Q: The target is aspartate 1-decarboxylase 1: MRKLVAGKLHGIHVTEANLNYHGSITLDPDHCEAAGILPMEFVEIWNKNSGARISTYVILGERGSRCCILNGAAARTCQPDDPIIVCNSIYLDEAHITSLKPRIVTFDQDNHILDRLSYSVDIDTDGRYSFAILDEADEPLVIPALVSGA

The starting minibinder is: GPLTLREVLELQRPEMSPEDYEKAKEAVDEAVYKLENEFGEMDDQTKFIIKIDVILHIVHAIKRLRAARAQ

This is the structural model for those sequences.
Amino acid sequence: MRKLVAGKLHGIHVTEANLNYHGSITLDPDHCEAAGILPMEFVEIWNKNSGARISTYVILGERGSRCCILNGAAARTCQPDDPIIVCNSIYLDEAHITSLKPRIVTFDQDNHILDRLSYSVDIDTDGRYSFAILDEADEPLVIPALVSGA
Amino acid sequence: GPLTLREVLELQRPEMSPEDYEKAKEAVDEAVYKLENEFGEMDDQTKFIIKIDVILHIVHAIKRLRAARAQ
Repeated sequence: MRKLVAGKLHGIHVTEANLNYHGSITLDPDHCEAAGILPMEFVEIWNKNSGARISTYVILGERGSRCCILNGAAARTCQPDDPIIVCNSIYLDEAHITSLKPRIVTFDQDNHILDRLSYSVDIDTDGRYSFAILDEADEPLVIPALVSGA
Repeated sequence: GPLTLREVLELQRPEMSPEDYEKAKEAVDEAVYKLENEFGEMDDQTKFIIKIDVILHIVHAIKRLRAARAQ
């Protein structure tokens, strides 16, 4: 079993930081659904400004609010308007890595969705892994040779 | 072998509007500066995140032009 990326909110911006609450991240259900992130699921959070890396669990905020609220100890690692990466995980046998196709969602500064993408991993004839970024129609946007697993 | 971020940018230039190319170039230049000039060692995951963040800027520019051509 391998721990693999299942979904990612890339560049979502912190809208509020509440130190006096239980540790969690509050997310818009629309964003969770776009990336396949479930409520009460643990996620890893990387802050692009501070470099901080933390783990906490998801609670749902108001649908359509575009909220991204870090609560409790998680709030200590961030400030409003910080761009962060929120990533959930799945445990799979490595034989399934080529079928996983994690969903990746990117954001503008107001947390409107910019792009809905997926990652694709393939194995070439030499048994080497390659990586591509696909659009919603599964058309490659980045050629695999540009981002190799080596 | 793998292309540099600048090589990726230039290879994809025809797939971007001139305005979006300039924005992507700015992001590439910033990332290359960080990767080449940061004091202290970056771990491999941080280096990957910097690279993928820039790649996602290029992806966005490509999607914008494709959407414009489809209308």

A: All structures and outcomes here are computed predictions, unconfirmed by experiment.

Q: The first design changes binder Val8 to Asp, Thr46 to His and Arg66 to Met. Val8 has no steady target contact, Thr46 hydrogen-bonds to target Arg53, and Arg66 grazes target Asp135, Pro140 and Leu141. Would this hurt the predicted grip?

A: Yes, greatly. No reliable bound arrangement emerges, so contacts cannot explain the drop, and no single mutation can be blamed. The starting design remains the reference.

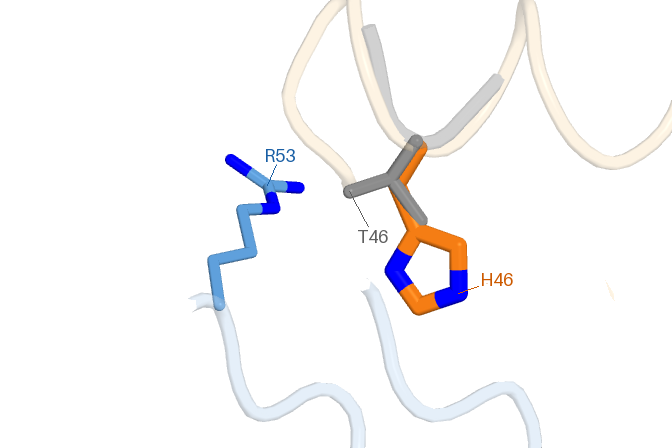
Thr46 to His is overlaid on the earlier pose near target Arg53, with the old side chain gray, the new orange and target residues blue. These views use one predicted model apiece and draw its polar contacts as dashes; some don't hold up in repeat predictions, and the text doesn't count them.

Q: In the binder's third helix, Val59 packs against target Leu117, Ile133, Leu141 and Val142. Does Val59 to Ala push predicted affinity up or down?

A: Up, making this the reference. Ala59 keeps only target Leu141, and binder Lys63 loses some packing, but binder Arg66 gains a hydrogen bond to the target's Pro140 backbone. A smaller side chain may let the helix settle better.

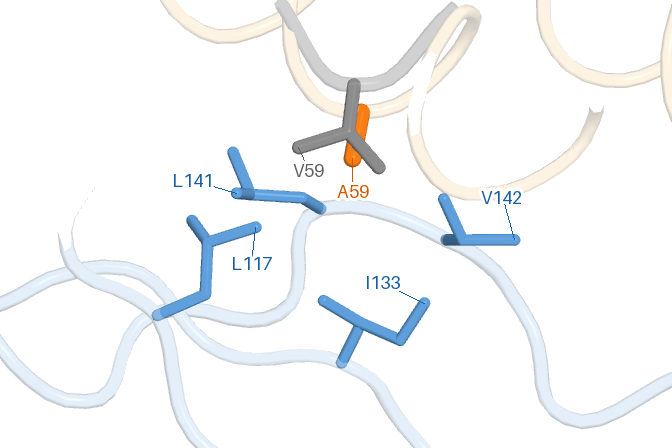
Val59 to Ala is shown with target Leu117, Ile133, Leu141 and Val142.

Q: Binder Leu3 rests on target Ala145, while Arg66 has that backbone bond and packs against target Leu141. Is Leu3 to His with Arg66 to Gly predicted to bind worse than the reference?

A: Yes, far worse, with no dependable placement on the target. Glycine removes the arginine side chain and may loosen the helix, though His3 could also contribute.

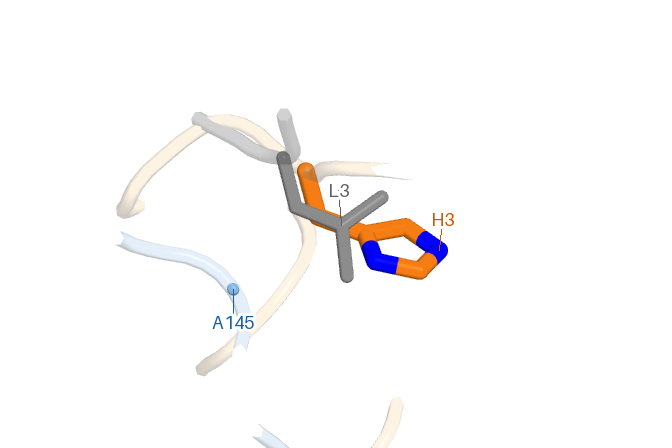
Leu3 to His is overlaid on the earlier pose beside target Ala145.

Q: In the binder's first helix, Val8 only brushes target Val142, and Gln12 target Leu141 and Ile143. Are Val8 to Leu and Gln12 to Tyr a help, a hindrance or neither?

A: A predicted help, and both carry forward. Each now packs against target Val142, and Tyr12 hydrogen-bonds to the target's Ile143 backbone. The larger side chains probably reach this hydrophobic loop better.

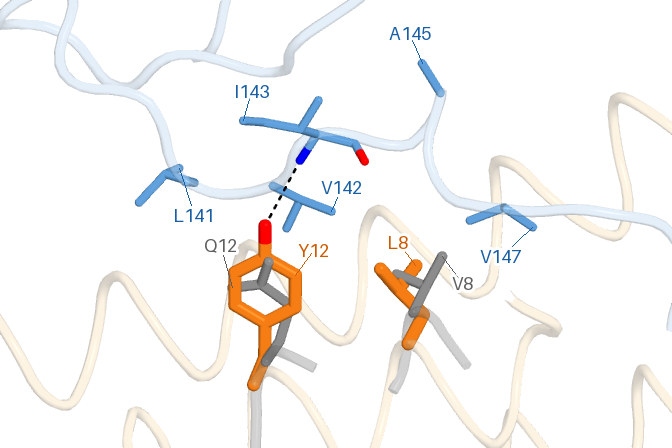
Gln12 to Tyr and Val8 to Leu are shown with target Leu141, Val142 and Ile143.

Q: Binder Pro2 lies against target Ser148, and Leu5 against target Val147. Would Pro2 to Tyr with Leu5 to Trp hurt the grip?

A: Yes, predicted binding weakens. Tyr2 covers target Ala145, Val147 and Ser148, and Trp5 meets target Val147 and Ala150, but binder Leu8 loses target Val142. The added bulk may displace more useful packing.

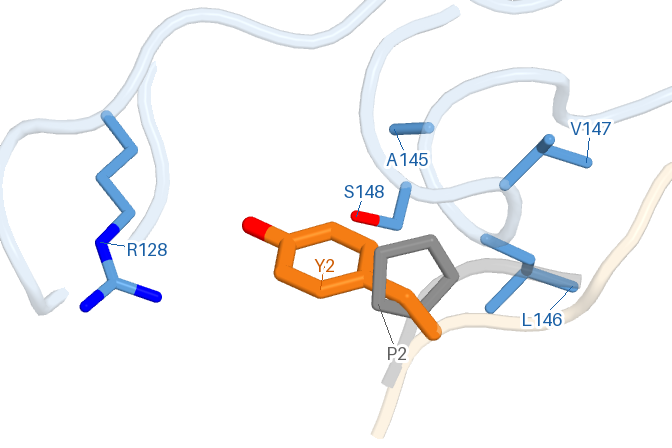
Pro2 to Tyr is shown with target Ala145, Val147 and Ser148.

Q: Binder Leu3 now skims target Leu146, Val147 and Ser148, while Gln45 packs against target Trp46 and hydrogen-bonds to target Arg53. Do Leu3 to Phe and Gln45 to Asp move affinity up or down?

A: Neither direction, the prediction suggests, so the reference stands. Phe3 makes a backbone-to-backbone hydrogen bond with target Ser148. Asp45 keeps target Trp46 and forms a salt bridge with target Arg53, perhaps an even trade of polar contacts.

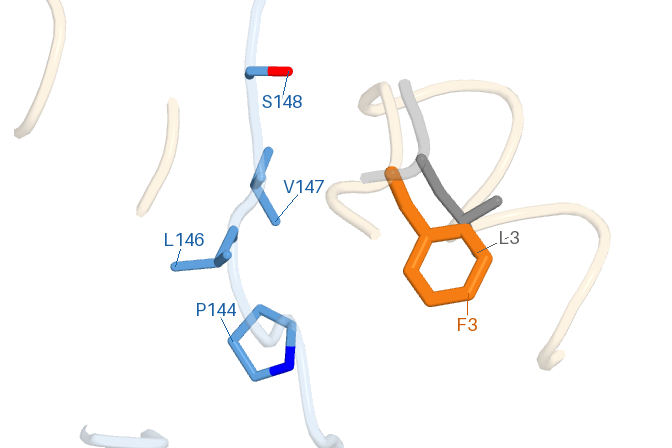
Leu3 to Phe is shown with target Leu146, Val147 and Ser148.

Q: Binder Tyr12 holds target Val142 and the Ile143 backbone, and Leu56 sits against target His10. Is Tyr12 to Leu with Leu56 to Met worse than the reference?

A: Yes, predicted binding is much worse. Leu12 loses the hydrogen bond and hardly reaches target Val142, while Met56 spreads over target His10, Ile104, Tyr119 and Ile133. Losing the tyrosine is a plausible cause, but its effect is not isolated.

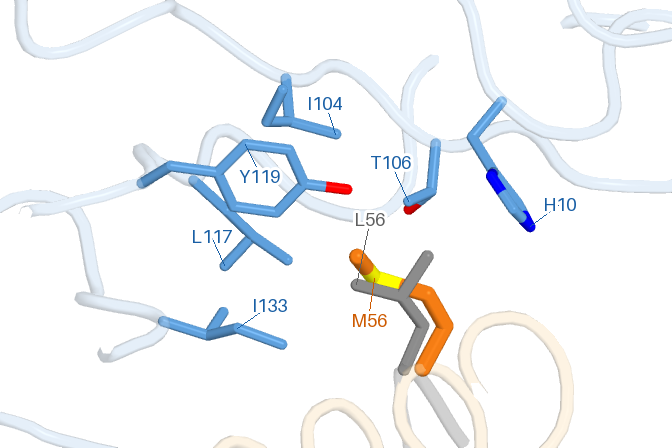
Leu56 to Met is shown with target His10, Ile104, Tyr119 and Ile133.

Q: Binder Ile49 packs against target Trp46 and Ile85, and Leu56 against target His10. What is the verdict on Ile49 to Ser with Leu56 to Ala: help, hindrance or neither?

A: A large hindrance in the prediction, which finds no convincing complex. Shrinking both side chains probably strips away hydrophobic surface that seats the helix on the target's strands.

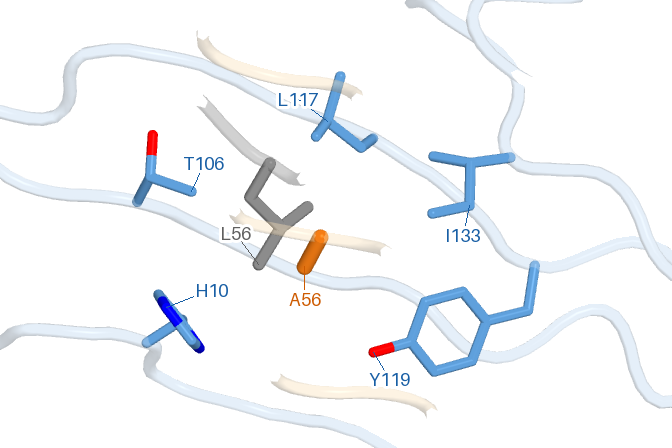
Leu56 to Ala is shown with target His10, Leu117, Tyr119 and Ile133.

Q: Binder Thr4 touches target Ala150, and Leu11 has no consistent target partner. Would Thr4 to Ile with Leu11 to Tyr hurt the grip?

A: No, predicted binding improves, and this becomes the reference. Ile4 meets target Val147, and Tyr11 covers target Leu146 and Val147. Covering this hydrophobic helix seems to outweigh packing lost at binder Leu5, Thr46 and Ile55.

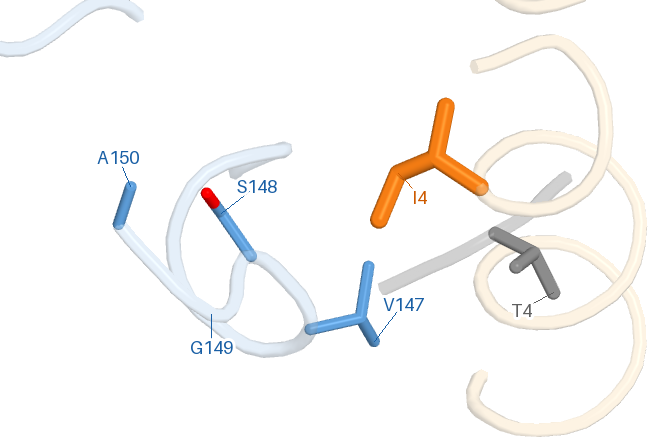
Thr4 to Ile is shown with target Val147, Ser148 and Ala150.

Q: Binder Leu3 now lacks a steady contact, and Ile52 packs against target Tyr119 and Phe131. Do Leu3 to Gln and Ile52 to Glu send affinity up or down?

A: Neither, as modelled, so the reference stays. Gln3 remains unengaged. Glu52 forms a salt bridge with target Lys8, hydrogen-bonds to target Tyr119, and packs against that ring and target His10. These gains may just repay the cost of partly burying a charge.

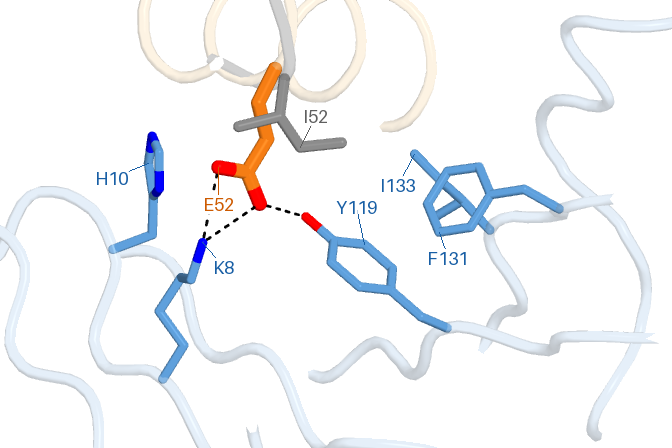
Ile52 to Glu is shown with target Lys8, His10, Tyr119 and Phe131.

Q: Binder Leu8 contacts target Val142 and Val147, Tyr11 target Leu146 and Val147, and Ile52 target Tyr119 and Phe131. Is a design with Leu8 to Ile, Tyr11 to Phe and Ile52 to Leu worse than the reference?

A: Yes, it is predicted to bind worse. The new residues lose target Val142, Leu146 and Phe131, respectively. Each mutation is conservative, so exact shape probably matters alongside hydrophobicity.

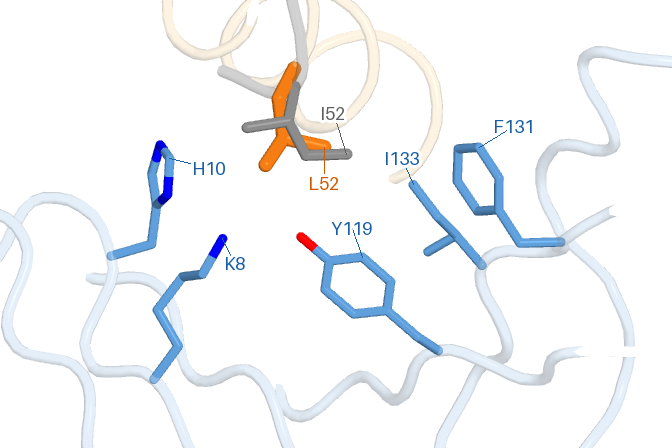
Ile52 to Leu is shown with target Tyr119 and Phe131.

Q: Binder Asp53 packs against and hydrogen-bonds to target His10, and forms a salt bridge with target Lys48. Arg66 holds target Pro140 and Leu141. Do Asp53 to Ser and Arg66 to Gln help, hinder or neither?

A: They hinder predicted binding. Ser53 keeps only the hydrogen bond, and Gln66 merely grazes target Asp135 and Leu141. The lost salt bridge, the lost backbone bond or both could be responsible.

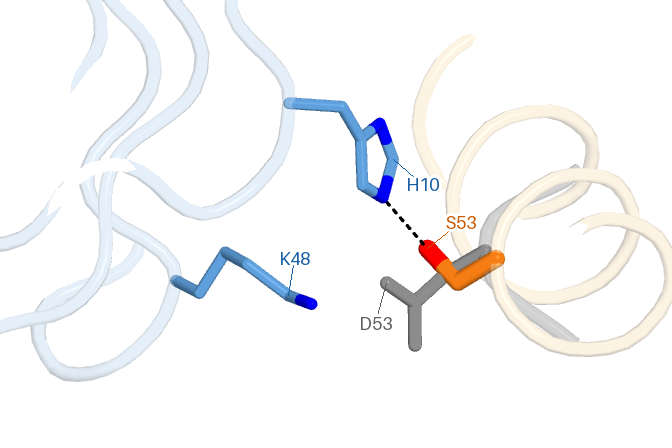
Asp53 to Ser is shown with target His10 and Lys48.

Q: Binder Ile4 rests on target Val147, while Thr46 now only brushes target Trp46 and Arg53. Would Ile4 to Leu with Thr46 to Trp hurt the grip?

A: No, binding is expected to hold steady, and the reference is unchanged. Leu4 keeps target Val147, and the binder's new tryptophan lies across target Trp46, Asn47, Lys48, Gly51 and Arg53. The contacts do not explain why this brings no gain.

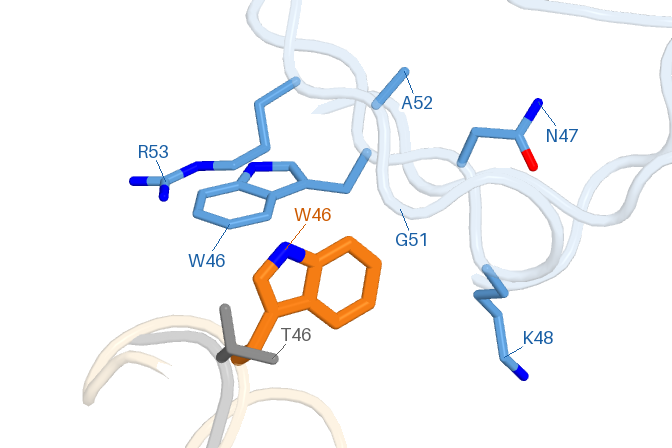
Binder Thr46 to Trp is shown with target Trp46, Asn47, Lys48 and Arg53.

Q: Neither Pro14, in a binder loop, nor Glu22, in its second helix, steadily touches the target. Do Pro14 to Asp and Glu22 to Gln push affinity up or down?

A: Neither direction in the prediction, and they are not kept. Binder Glu7 picks up target Val147, but both mutated positions stay off the interface, which probably explains the result.

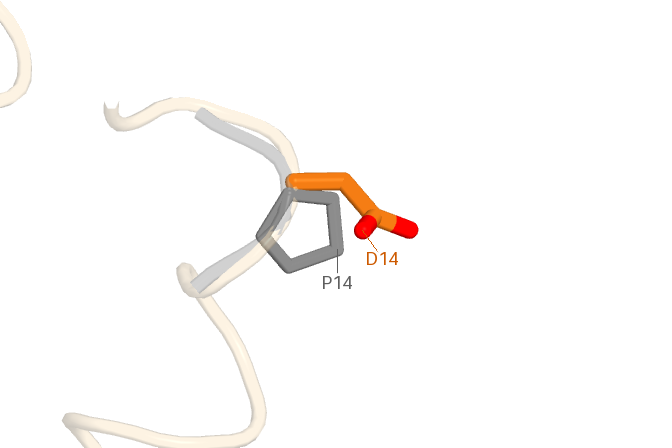
Pro14 to Asp is shown, with no target residue near enough to draw.

Q: Binder Phe48 and Val54 have no lasting target contacts, and Ile52 still meets target Tyr119 and Phe131. Is combining Phe48 to Gly, Ile52 to Glu and Val54 to Ala worse than the reference?

A: No, predicted binding is better, and all three carry forward. Glu52 again bonds to target Lys8 and Tyr119, and binder Lys63 regains packing against target Asp115. Since the earlier Glu52 design only breaks even, the smaller neighbors may help the helix adjust, though no mutation can take sole credit.

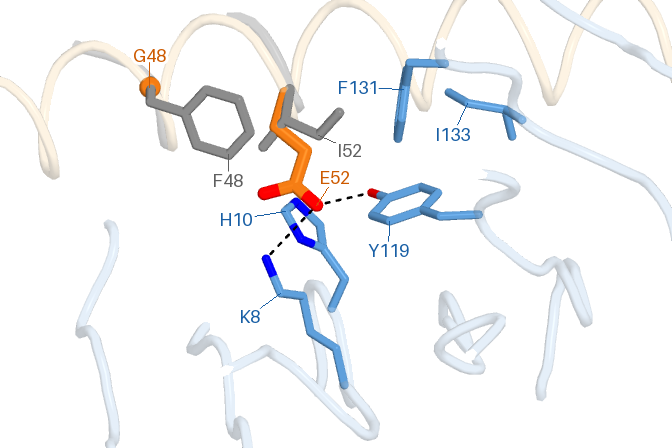
Ile52 to Glu and Phe48 to Gly are shown with target Lys8, Tyr119 and Phe131.

Q: Binder Ala59 touches target Leu141. Is Ala59 to Tyr a help, a hindrance or neither?

A: A large predicted hindrance. Tyr59 contacts target Leu117, Ile133 and Leu141 and hydrogen-bonds to target Asp135, but the binder shifts. Its Leu8 loses target Val142 and Val147, and its Tyr11 loses target Leu146. The ring probably acts as a wedge, consistent with alanine also beating valine here.

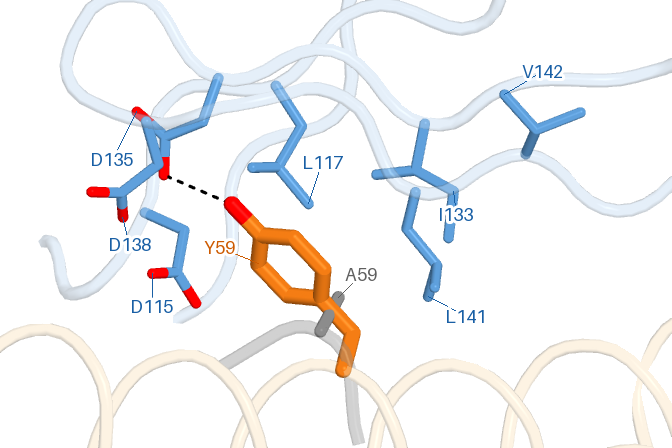
Ala59 to Tyr is shown with target Leu117, Ile133, Asp135 and Leu141.

Q: Which design comes out best overall?

A: The one combining Thr4 to Ile, Val8 to Leu, Leu11 to Tyr, Gln12 to Tyr, Phe48 to Gly, Ile52 to Glu, Val54 to Ala and Val59 to Ala. Its interface is modelled with confidence, and its predicted binding is far better than the starting design's.

Its sequence is: GPLILRELLEYYRPEMSPEDYEKAKEAVDEAVYKLENEFGEMDDQTKGIIKEDAILHIAHAIKRLRAARAQ

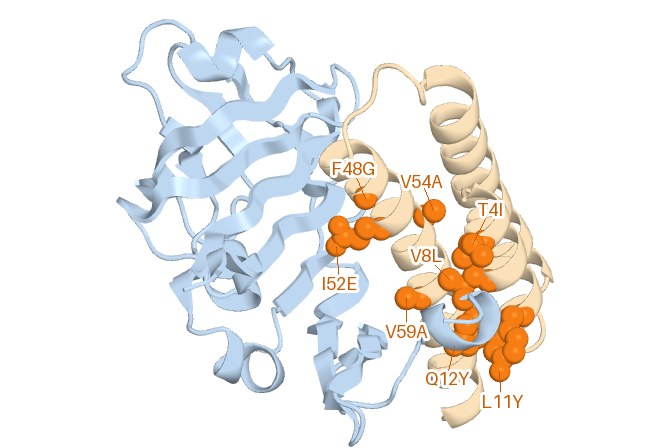
The whole final complex shows the target in pale blue, the binder in pale orange and the mutated side chains as orange spheres.

Q: What does this target want from a binder?

A: The predictions favor two helices covering the target's hydrophobic stretch from Leu141 to Val147. The binder's first helix supplies large side chains, Leu8, Tyr11 and Tyr12, with Tyr12 also bonding to the target backbone. Its third supplies nonpolar Ile55 and Ile62 and a small Ala59.

Along the target's strands, they favor hydrophobic binder Ile49 and Leu56 among matched polar groups. Binder Asp43 and Gln45 meet target Arg53, binder Glu52 meets target Lys8 and Tyr119, binder Asp53 meets target His10 and Lys48, and binder His60 and Lys63 meet target Asp115. Every design replacing binder Arg66 fares worse, though always alongside other mutations.

They disfavor bulk at binder position 59, paired aromatics at 2 and 5, and shrinking 49 and 56 together. Extra contacts bring no predicted benefit in the designs where the first helix loses its hold on target Val142.